The target was the KH type-2 domain of small ribosomal subunit protein uS3 from Treponema pallidum. Its site comprised a glycine-containing loop, the flanking helices and a neighbouring strand.

Target sequence: IRSMIRSFPECKNADIAEVEIVRHPQRVTVVMHTARPGVVIGAKGVNIEKIGAEVQKRLNKKVQIKVKEIK

Starting antibody Fv: VH: QVQLVQSGAEVKKPGSSVKVSCKASGGSIRNMYLHWVRQAPGQGLEWMGIIIAKFELIYYNQRFKGRVTITADESTSTAYMELSSLRSEDTAVYYCARFPRPPDPDTETDVWGQGTLVTVSS VL: DIVMTQTPLSLSVTPGQPASISCRSSQSLQDSDGINYLHWYLQKPGQSPQLLIYEASNRFSGVPDRFSGSGSGTDFTLKISRVEAEDVGVYYCMQVLQPPYTFGQGTKLEIK

The two are predicted to dock like this:
């Protein structure tokens, strides 16, 4: 899962330091720790929506994406 | 019919803080890409930051980093912007806004709050 | 940060005459999807900004067809084919390609 997220075109330039996976009974939460949250947001948030949709497709589970900035 | 209703005008002393509320009616703020924009008297528009509650994502314009805090309370459908260490240059009208997100901007309309005048004077 | 530069900063137009406002960005606003992430707003006196054009050339719902947007990459133009009294206010271009999202300085339109 972590390597898959790092491989997305939307994430290539995001300087992702850590991908935290939290499994819940009905969903998976993916916490992306990035020095460049603006890249993950992208144009009107399209990148973060694409990331969420692709992870949900591959896991076949509800997915919640969270983004935390590393200072 | 989403509407954004902001708290009333405030007069503040330099060095203090202000917290402006933005309540969404006719919809939930959880799925909104909610922006904060300010406008000093006679000046242009300045983007301050964004909150997307469903992603727990908050991103600030670096010009305000350290002084601005944006939060949301999904239970009351209200977002907040707090600006600390106020200076006279922070005198402005503060807006919350939701911009359209294609592919269908007509179903996610351009919505702006009425604006909140914050006056910083000694 | 992407710098947005508008010209002119003010213009005075006789009613019925055309008006044209230029907006230039410090880098291309065209994303890999071919879309130019540039919006045009009008702020009428005493009002909140309102959207006129989204993604460089698309007229927002309810906006009169005398408003049109064009351009690509770094150069964009808003045109008003025949200016009316209700068109007075300040026009802003805004890039929405990447945060921090940024506005041009504004162009004040007045009637002669």
């Amino acid at each position: 899962i972590r390597s898959m997220i790092r491989s997305f075109p939307e994430c290539k330039n995001a300087d992702i330091a850590e991908v935290e996976i939290v499994r819940h009974p009905q969903r998976v939460t993916v916490v992306m720790h990035t020095a460049r949250p603006g890249v993950v947001i992208g144009a009107k948030g399209v990148n973060i929506e694409k990331i969420g949709a692709e992870v949900q497709k591959r896991l076949n589970k509800k997915v919640q994406i969270k983004v935390k900035e590393i200072k | 019919q989403v509407q954004l209703v902001q708290s009333g005008a405030e007069v503040k002393k330099p060095g203090s803080s202000v917290k402006v509320s933005c309540k969404a009616s006719g919809g939930s703020i959880r799925n909104m890409y909610l922006h904060w924009v300010r406008q000093a008297p006679g000046q242009g528009l300045e983007w301050m930051g964004i909150i997307i509650a469903k992603f727990e994502l908050i991103y600030y314009n670096q010009r305000f980093k350290g002084r601005v805090t944006i939060t949301a309370d999904e239970s009351t459908s209200t977002a907040y912007m707090e600006l600390s260490s106020l200076r006279s240059e922070d005198t402005a009208v503060y807006y919350c806004a939701r911009f359209p997100r294609p592919p269908d901007p007509d179903t996610e309309t351009d919505v702006w709050g009425q604006g909140t005048l914050v006056t910083v004077s000694s | 940060d992407i710098v947005m530069t508008q010209t002119p900063l003010s213009l005075s137009v006789t009613p019925g005459q055309p008006a044209s406002i230029s907006c230039r960005s410090s880098q291309s606003l065209q994303d890999s999807d071919g879309i130019n992430y540039l919006h045009w707003y009008l702020q009428k006196p005493g009002q909140s900004p309102q959207l006129l054009i989204y993604e460089a050339s698309n007229r927002f719902s309810g906006v009169p067809d005398r408003f049109s947007g064009s351009g690509s990459g770094t150069d964009f133009t808003l045109k008003i084919s025949r200016v009316e009294a209700e068109d007075v206010g300040v026009y802003y271009c805004m890039q929405v390609l990447q945060p921090p999202y940024t506005f041009g300085q504004g162009t004040k339109l007045e009637i002669k």

All structures and binding outcomes described here were computed, not measured. Heavy- and light-chain residues carry the prefixes H: and L:, target residues carry none, and numbering is sequential along each chain.

In the starting model, CDR-H2 lay against Ile48, Glu49 and the strand around Ile65, while the light chain met the loop at Gly42, Ala43 and Lys44. Each round modified the best design so far, termed the parent, and was compared with it.

Round 1 combined H:Y33H and H:E56D. The CDR-H1 tyrosine had rested on Gly45 and Glu49, and the CDR-H2 glutamate had formed a salt bridge with Lys66. The prediction was that the pair strengthened binding, and both were kept. H:His33 preserved the packing and added hydrogen bonds to Glu49 and the Lys44 backbone. H:Asp56 retained the salt bridge and gained hydrogen bonds to Gln64 and Lys66. Shorter polar side chains may have fitted more closely, although neither was tested alone.

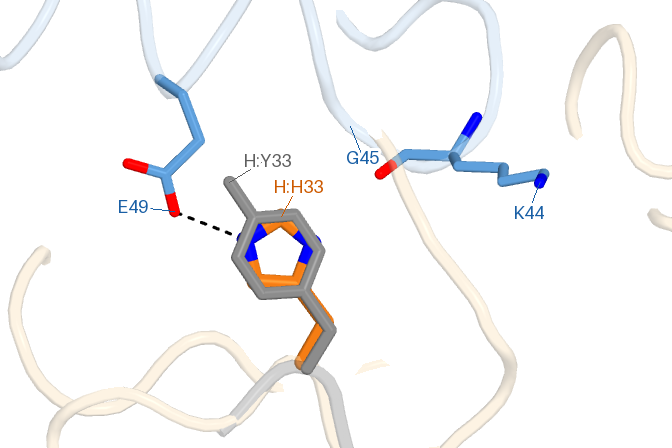
H:Y33H near Lys44, Gly45 and Glu49, with the old binder laid onto the new pose, the old side chain gray, the new one orange and target residues blue. Throughout, dashed lines are the polar contacts of just the one model drawn; the text counts only contacts that most of the models share.

Round 2 introduced H:F55R in CDR-H2, where phenylalanine had contacted Ile48, Glu49, Gly52, Val63 and Ile65. Under this substitution, predicted affinity moved downward. Arginine formed a salt bridge with Glu49, but H:Lys54 lost its own, and packing on Val63 and Ile65 disappeared. Hydrophobic contact had apparently been sacrificed merely to exchange ion pairs.

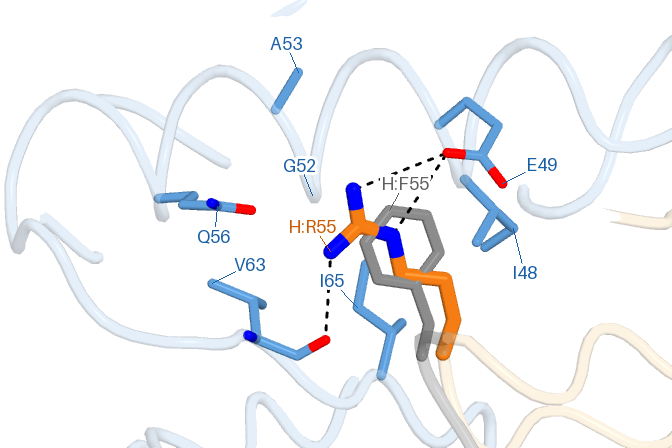
H:F55R among Ile48, Glu49, Gly52, Val63 and Ile65.

Round 3 tested H:P100L in CDR-H3, where the proline backbone had hydrogen-bonded to Lys44. The change seemed to help predicted binding and was carried forward. Leucine made no stable target contact, and the H:Arg101 salt bridge to Glu49 and L:His39 bond to Lys44 were lost. The contacts did not explain the gain.

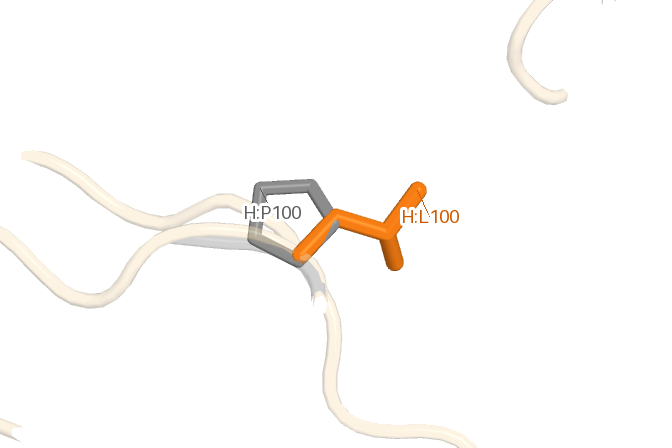
H:P100L, with no target residue near enough to draw.

Round 4 made L:L97F in CDR-L3, whose leucine had shared a backbone hydrogen bond with Ala43. The modelled strength of the interaction was essentially undisturbed, and the parent stayed. Phenylalanine only grazed Arg36 and Gly38. New contacts elsewhere, including a salt bridge from L:Asp31 to Arg36, may have offset the missing bond.

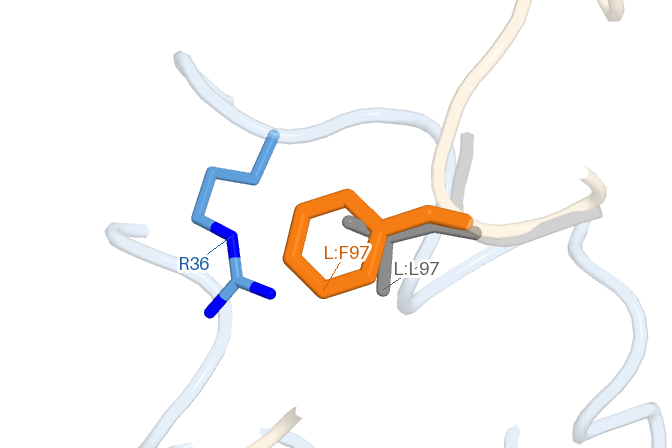
L:L97F near Arg36, with the old binder laid onto the new pose.

Round 5 paired L:L97F, at that same Ala43 contact, with L:Y37H in CDR-L1, where tyrosine had lain against Ala43 and Lys44. The pair was predicted to strengthen binding, and both entered the parent. L:His37 kept the packing and added a hydrogen bond to Lys44, L:Phe97 held the backbone bond, and H:Ile52 reached Ile48. Since L:L97F alone had been neutral, the histidine probably supplied the gain, by itself or in combination.

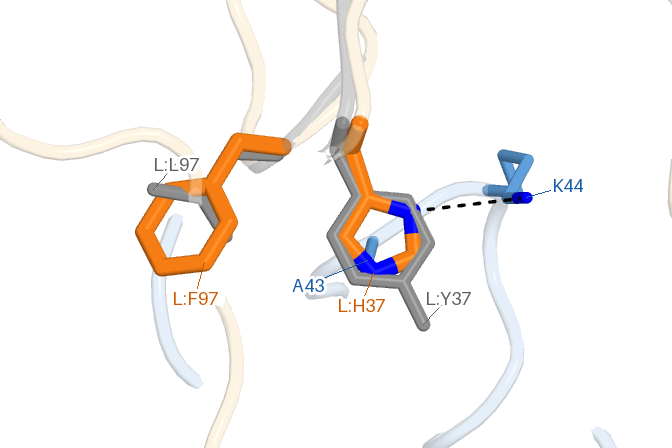
L:Y37H and L:L97F beside Ala43 and Lys44.

Round 6 combined L:E55R and L:F97Y. The CDR-L2 glutamate had formed a salt bridge with Lys44, and the phenylalanine backbone had bonded to Ala43. Under these substitutions, computed affinity fell. L:Tyr97 kept its bond, whereas L:Arg55 had no stable target contact. Reversing the charge beside Lys44 was the likelier cause.

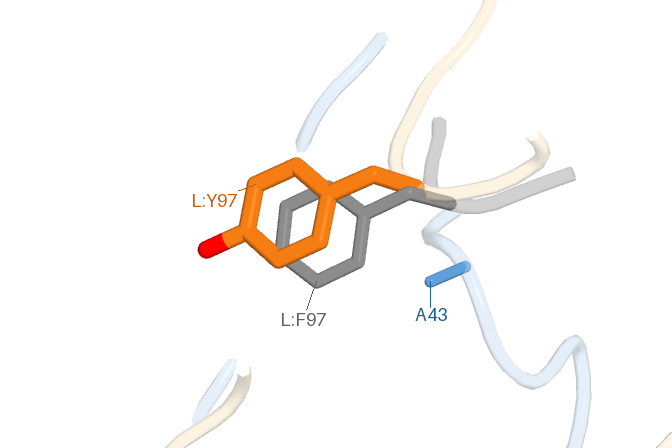
L:F97Y beside Ala43.

Round 7 tested H:L57S with H:L100Y. In CDR-H2, H:Leu57 had covered Ile48 and Ile65, while H:Leu100 had only brushed Lys44. The changes seemed to hurt predicted binding severely. Serine hydrogen-bonded to the Ile65 backbone and tyrosine remained peripheral, but H:Ile52 and H:Phe55 both left Ile48. A small polar residue probably could not sustain this hydrophobic cluster.

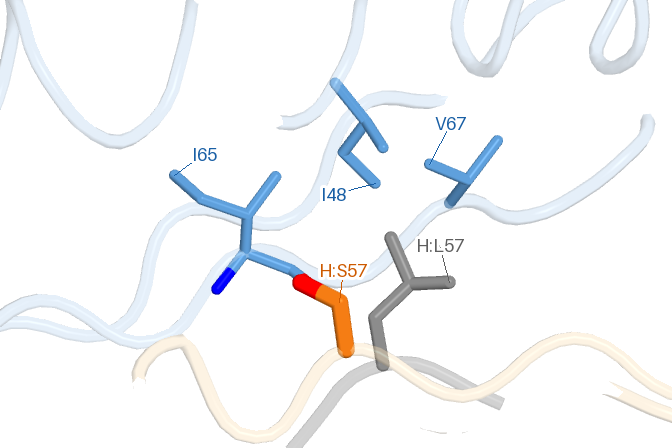
H:L57S near Ile48, Ile65 and Val67.

Round 8 joined H:K54L in CDR-H2 with L:Y101N in CDR-L3. The lysine had paired with Glu49, and the tyrosine had hydrogen-bonded to the Gly42 backbone. Due to these substitutions, the modelled interaction was greatly undermined. Leucine scarcely reached Val63, and asparagine made no lasting contact. Loss of charge at one site and of reach at the other could each have contributed.

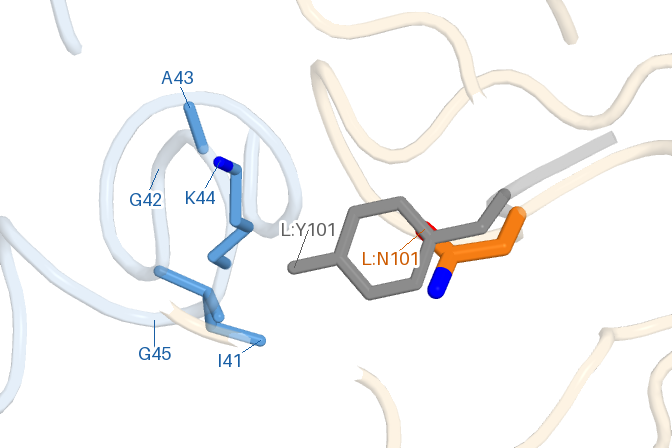
L:Y101N beside the stretch from Ile41 to Gly45.

Round 9 introduced H:F55Q, replacing the ring that had spanned helix and strand while its backbone bonded to Ile65. The prediction was that this weakened binding sharply. Glutamine touched Glu49 and Gly52 but lost Ile48, Val63 and Ile65, including the backbone bond. A flexible amide appeared poorly suited to this nonpolar surface.

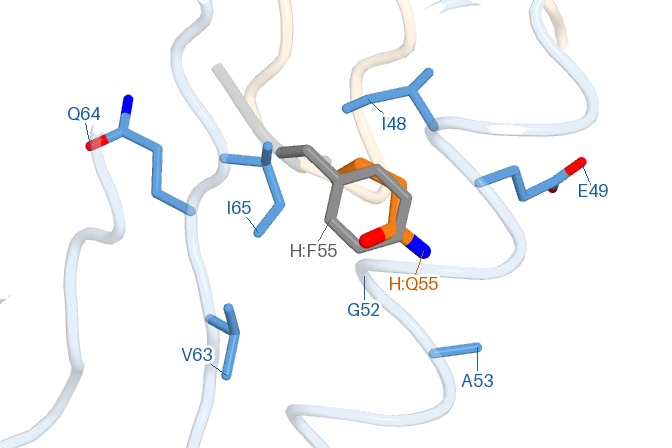
H:F55Q among Ile48, Glu49, Gly52, Val63 and Ile65.

Round 10 combined H:H33V and L:Y101L. The histidine had hydrogen-bonded to Lys44 and Glu49, and the tyrosine to Gly42. Under this pair, expected affinity moved downward. Valine rested on Lys44 and leucine on Ala43, while the salt bridges to Glu49 and Lys66 disappeared. Aliphatic side chains cannot form hydrogen bonds, and their packing apparently did not compensate.

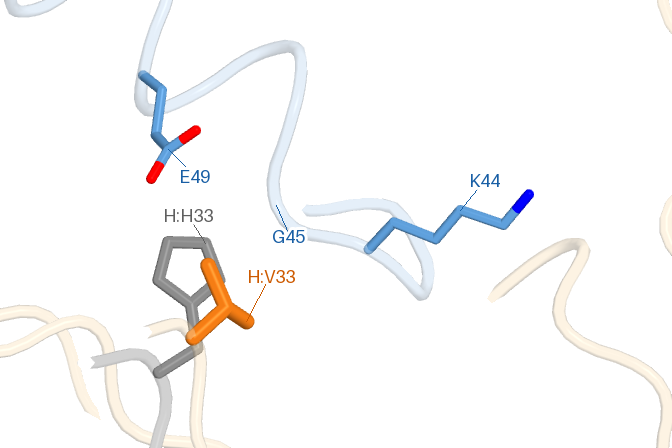
H:H33V near Lys44, Gly45 and Glu49.

Round 11 tested H:K54Y with L:V96W. The lysine had paired with Glu49, and the CDR-L3 valine had held Lys44 through packing and a backbone bond. The changes seemed to hurt greatly in the prediction. Tryptophan preserved the Lys44 contacts, but tyrosine engaged Gln56, and H:Ile52 and H:Phe55 lost Ile48. As in round 8, the missing salt bridge was a plausible cause, though tryptophan's bulk may have added to it.

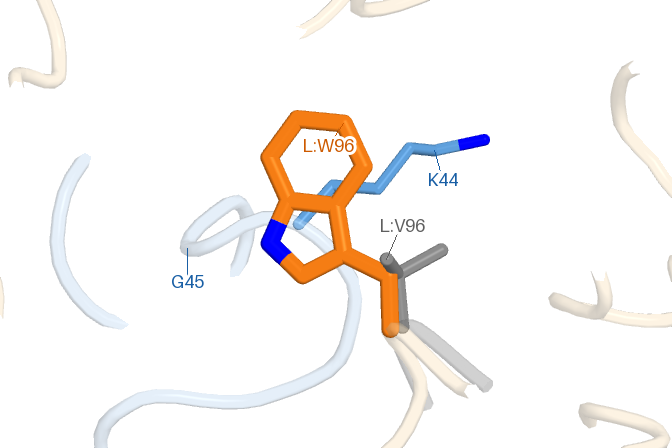
L:V96W beside Lys44 and Gly45.

Round 12 paired H:H33G with L:V96I. Both original residues had hydrogen-bonded to the Lys44 backbone, and the histidine had also engaged Gly45 and Glu49. Due to the pair, the computed interaction was severely undermined. Glycine hardly touched Glu49, isoleucine kept the packing without the backbone bond, and H:Lys54 lost its salt bridge. Removing the imidazole probably loosened the polar network around Glu49, although its share was not isolated.

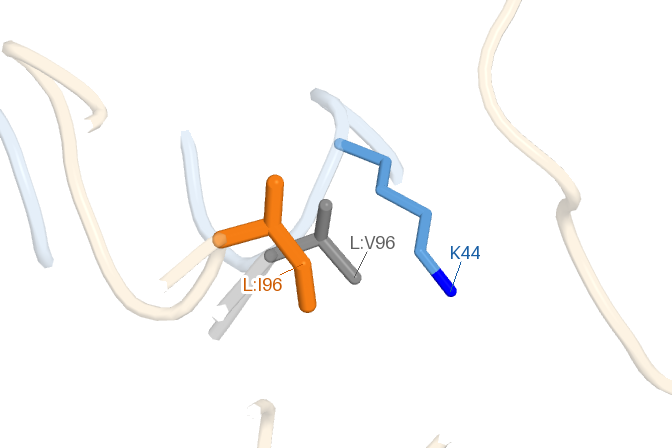
L:V96I beside Lys44.

Round 13 made H:P105G at a CDR-H3 position with no persistent target contact. Binding was predicted to remain about the same, and the parent was retained. Glycine likewise stayed clear of the target, suggesting that this position contributed little to recognition.

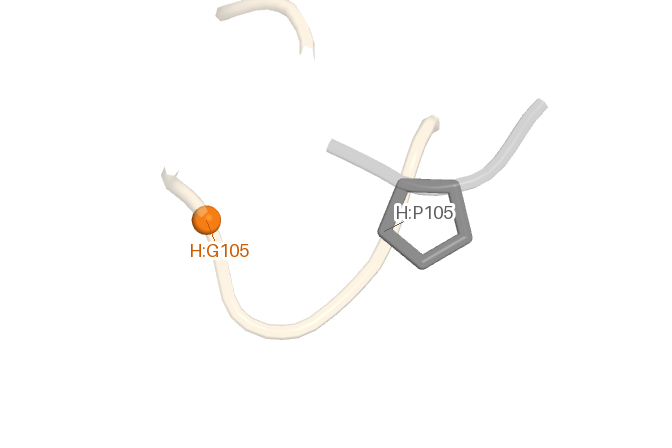
H:P105G, with the old binder laid onto the new pose and no target residue near enough to draw.

Round 14 combined H:Y59D and L:F97M. The CDR-H2 tyrosine had leaned on Pro37 and Ile41, and the phenylalanine backbone had bonded to Ala43. Under these substitutions, predicted affinity declined. Both replacements kept those contacts, but H:His33 lost its bond to Lys44, and H:Arg30 approached the like-charged Lys66. Aspartate may have been a poor cover for a nonpolar patch, though the contacts did not settle the cause.

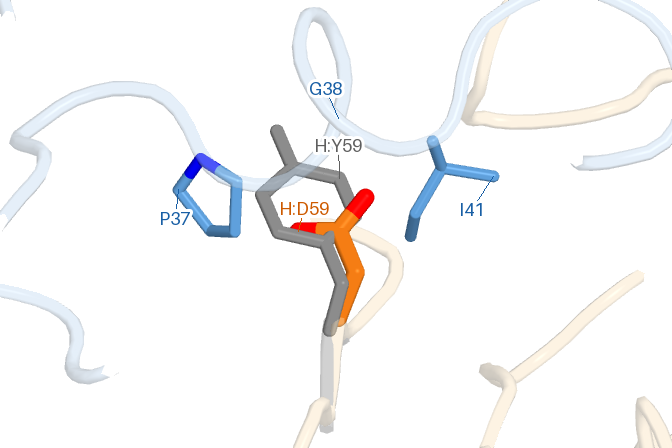
H:Y59D near Pro37, Gly38 and Ile41, with the old binder laid onto the new pose.

Round 15 tested H:L57A, at the contact with Ile48 and Ile65, together with L:F97L, at the backbone bond to Ala43. The changes seemed to hurt modelled binding badly. Alanine only skimmed the isoleucines and H:Phe55 lost Ile48, while L:Leu97 kept its bond. Leucine and phenylalanine had performed alike in round 4, which pointed to the shortening of H:Leu57.

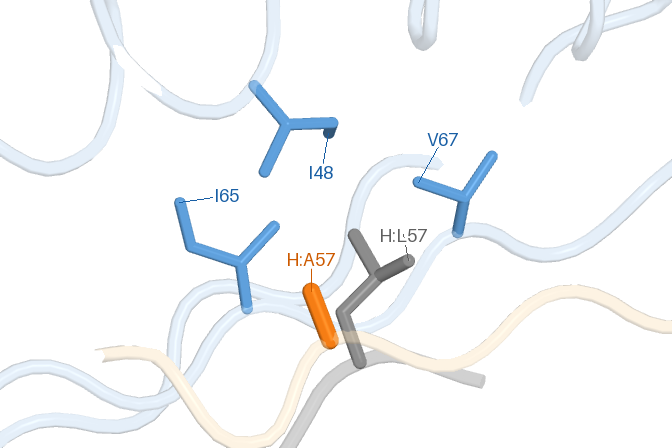
H:L57A near Ile48, Ile65 and Val67.

Round 16 introduced H:F55I, where the ring had covered Ile48, Glu49, Gly52, Val63 and Ile65. Due to this substitution, the predicted interaction was undermined. Isoleucine retained all these partners except Glu49, which also lost its salt bridge with H:Lys54. Hydrophobicity alone appeared insufficient without the breadth of the ring.

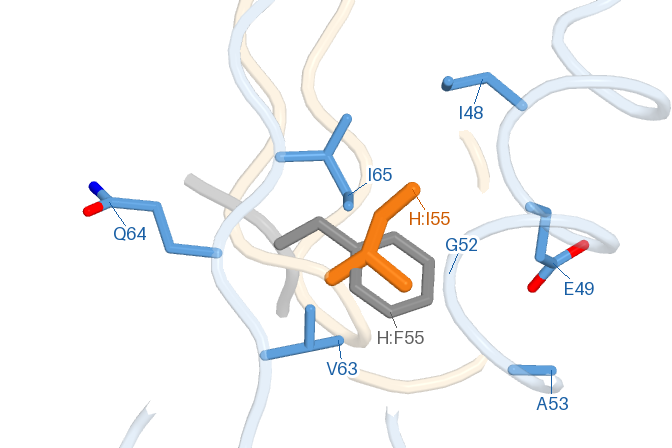
H:F55I among Ile48, Glu49, Gly52, Val63 and Ile65.

Round 17 paired H:F55L, on the same patch, with H:P102L in CDR-H3, where proline had lightly touched Lys44. The prediction was that the pair weakened binding greatly. H:Leu55 held Ile48 and Ile65 but lost Glu49, Gly52 and Val63, and H:Asp56 lost its bonds to Lys66. H:Leu102 remained marginal. Reduced coverage of the patch probably mattered, perhaps along with a more flexible CDR-H3.

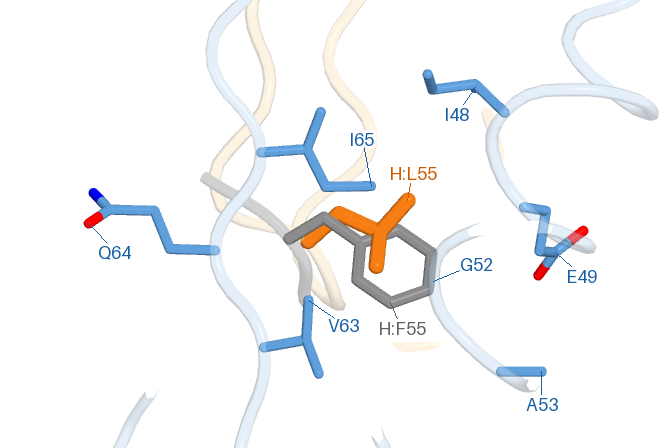
H:F55L among Ile48, Glu49, Gly52, Val63 and Ile65.

Round 18 combined H:P102I and L:V96L. The proline had grazed Lys44, which the valine had held by packing and a backbone bond. Under this pair, computed affinity moved downward. Leucine preserved the valine's contacts, and isoleucine had no stable partner on the target. These small differences did not explain the decline.

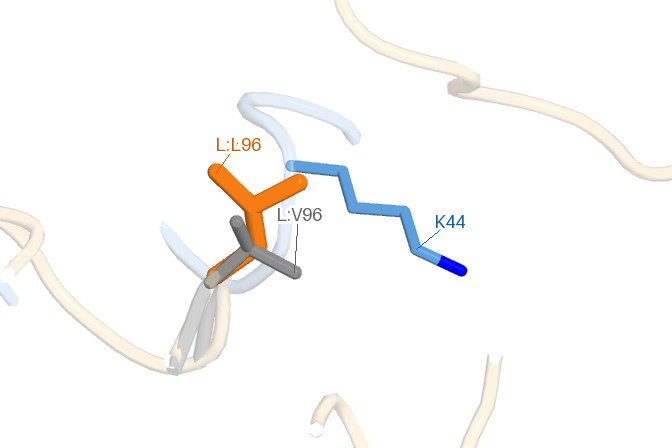
L:V96L beside Lys44.

The best design overall came from round 5 and carried H:Y33H, H:E56D, H:P100L, L:Y37H and L:L97F. It was predicted to bind far better than the starting Fv, with moderate confidence in the modelled interface.

Final Fv: VH: QVQLVQSGAEVKKPGSSVKVSCKASGGSIRNMHLHWVRQAPGQGLEWMGIIIAKFDLIYYNQRFKGRVTITADESTSTAYMELSSLRSEDTAVYYCARFLRPPDPDTETDVWGQGTLVTVSS VL: DIVMTQTPLSLSVTPGQPASISCRSSQSLQDSDGINHLHWYLQKPGQSPQLLIYEASNRFSGVPDRFSGSGSGTDFTLKISRVEAEDVGVYYCMQVFQPPYTFGQGTKLEIK

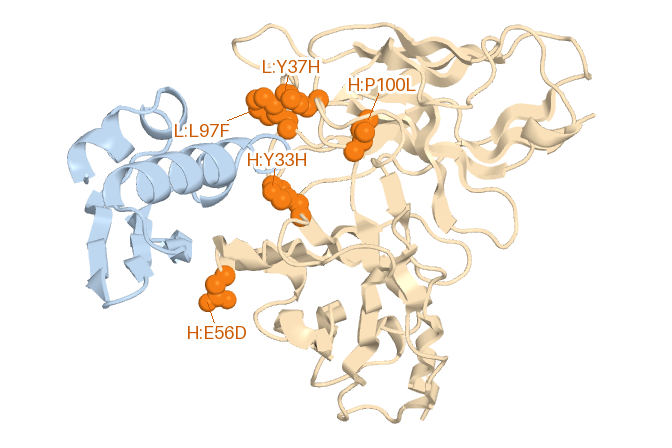
The final complex, with the target pale blue, the binder pale orange and side chains that differ from the start shown as orange spheres.

Against this target, the predictions favored a hydrophobic CDR-H2 surface over Ile48, Val63 and Ile65. This called for the aromatic ring of H:Phe55, which outperformed charged, polar and aliphatic replacements, and a substantial nonpolar side chain such as H:Leu57. Nearby, H:Tyr59 covered Pro37 and Ile41.

Around that surface, the predictions favored complementary charges: H:Lys54 for Glu49, H:Asp56 for Lys66 and L:Glu55 for Lys44. The target loop was best served by rings able to form hydrogen bonds, namely H:His33, L:His37 and L:Tyr101, together with backbone pairing from L:Val96 and L:Phe97. Most of these preferences rested on paired substitutions and were less certain than that for H:Phe55, while H:Leu100 was favored for no evident structural reason. The changes to avoid, according to the models, were shrinking the hydrophobic residues or making them polar, removing or reversing the complementary charges, and trading the hydrogen bonds to the loop for packing alone.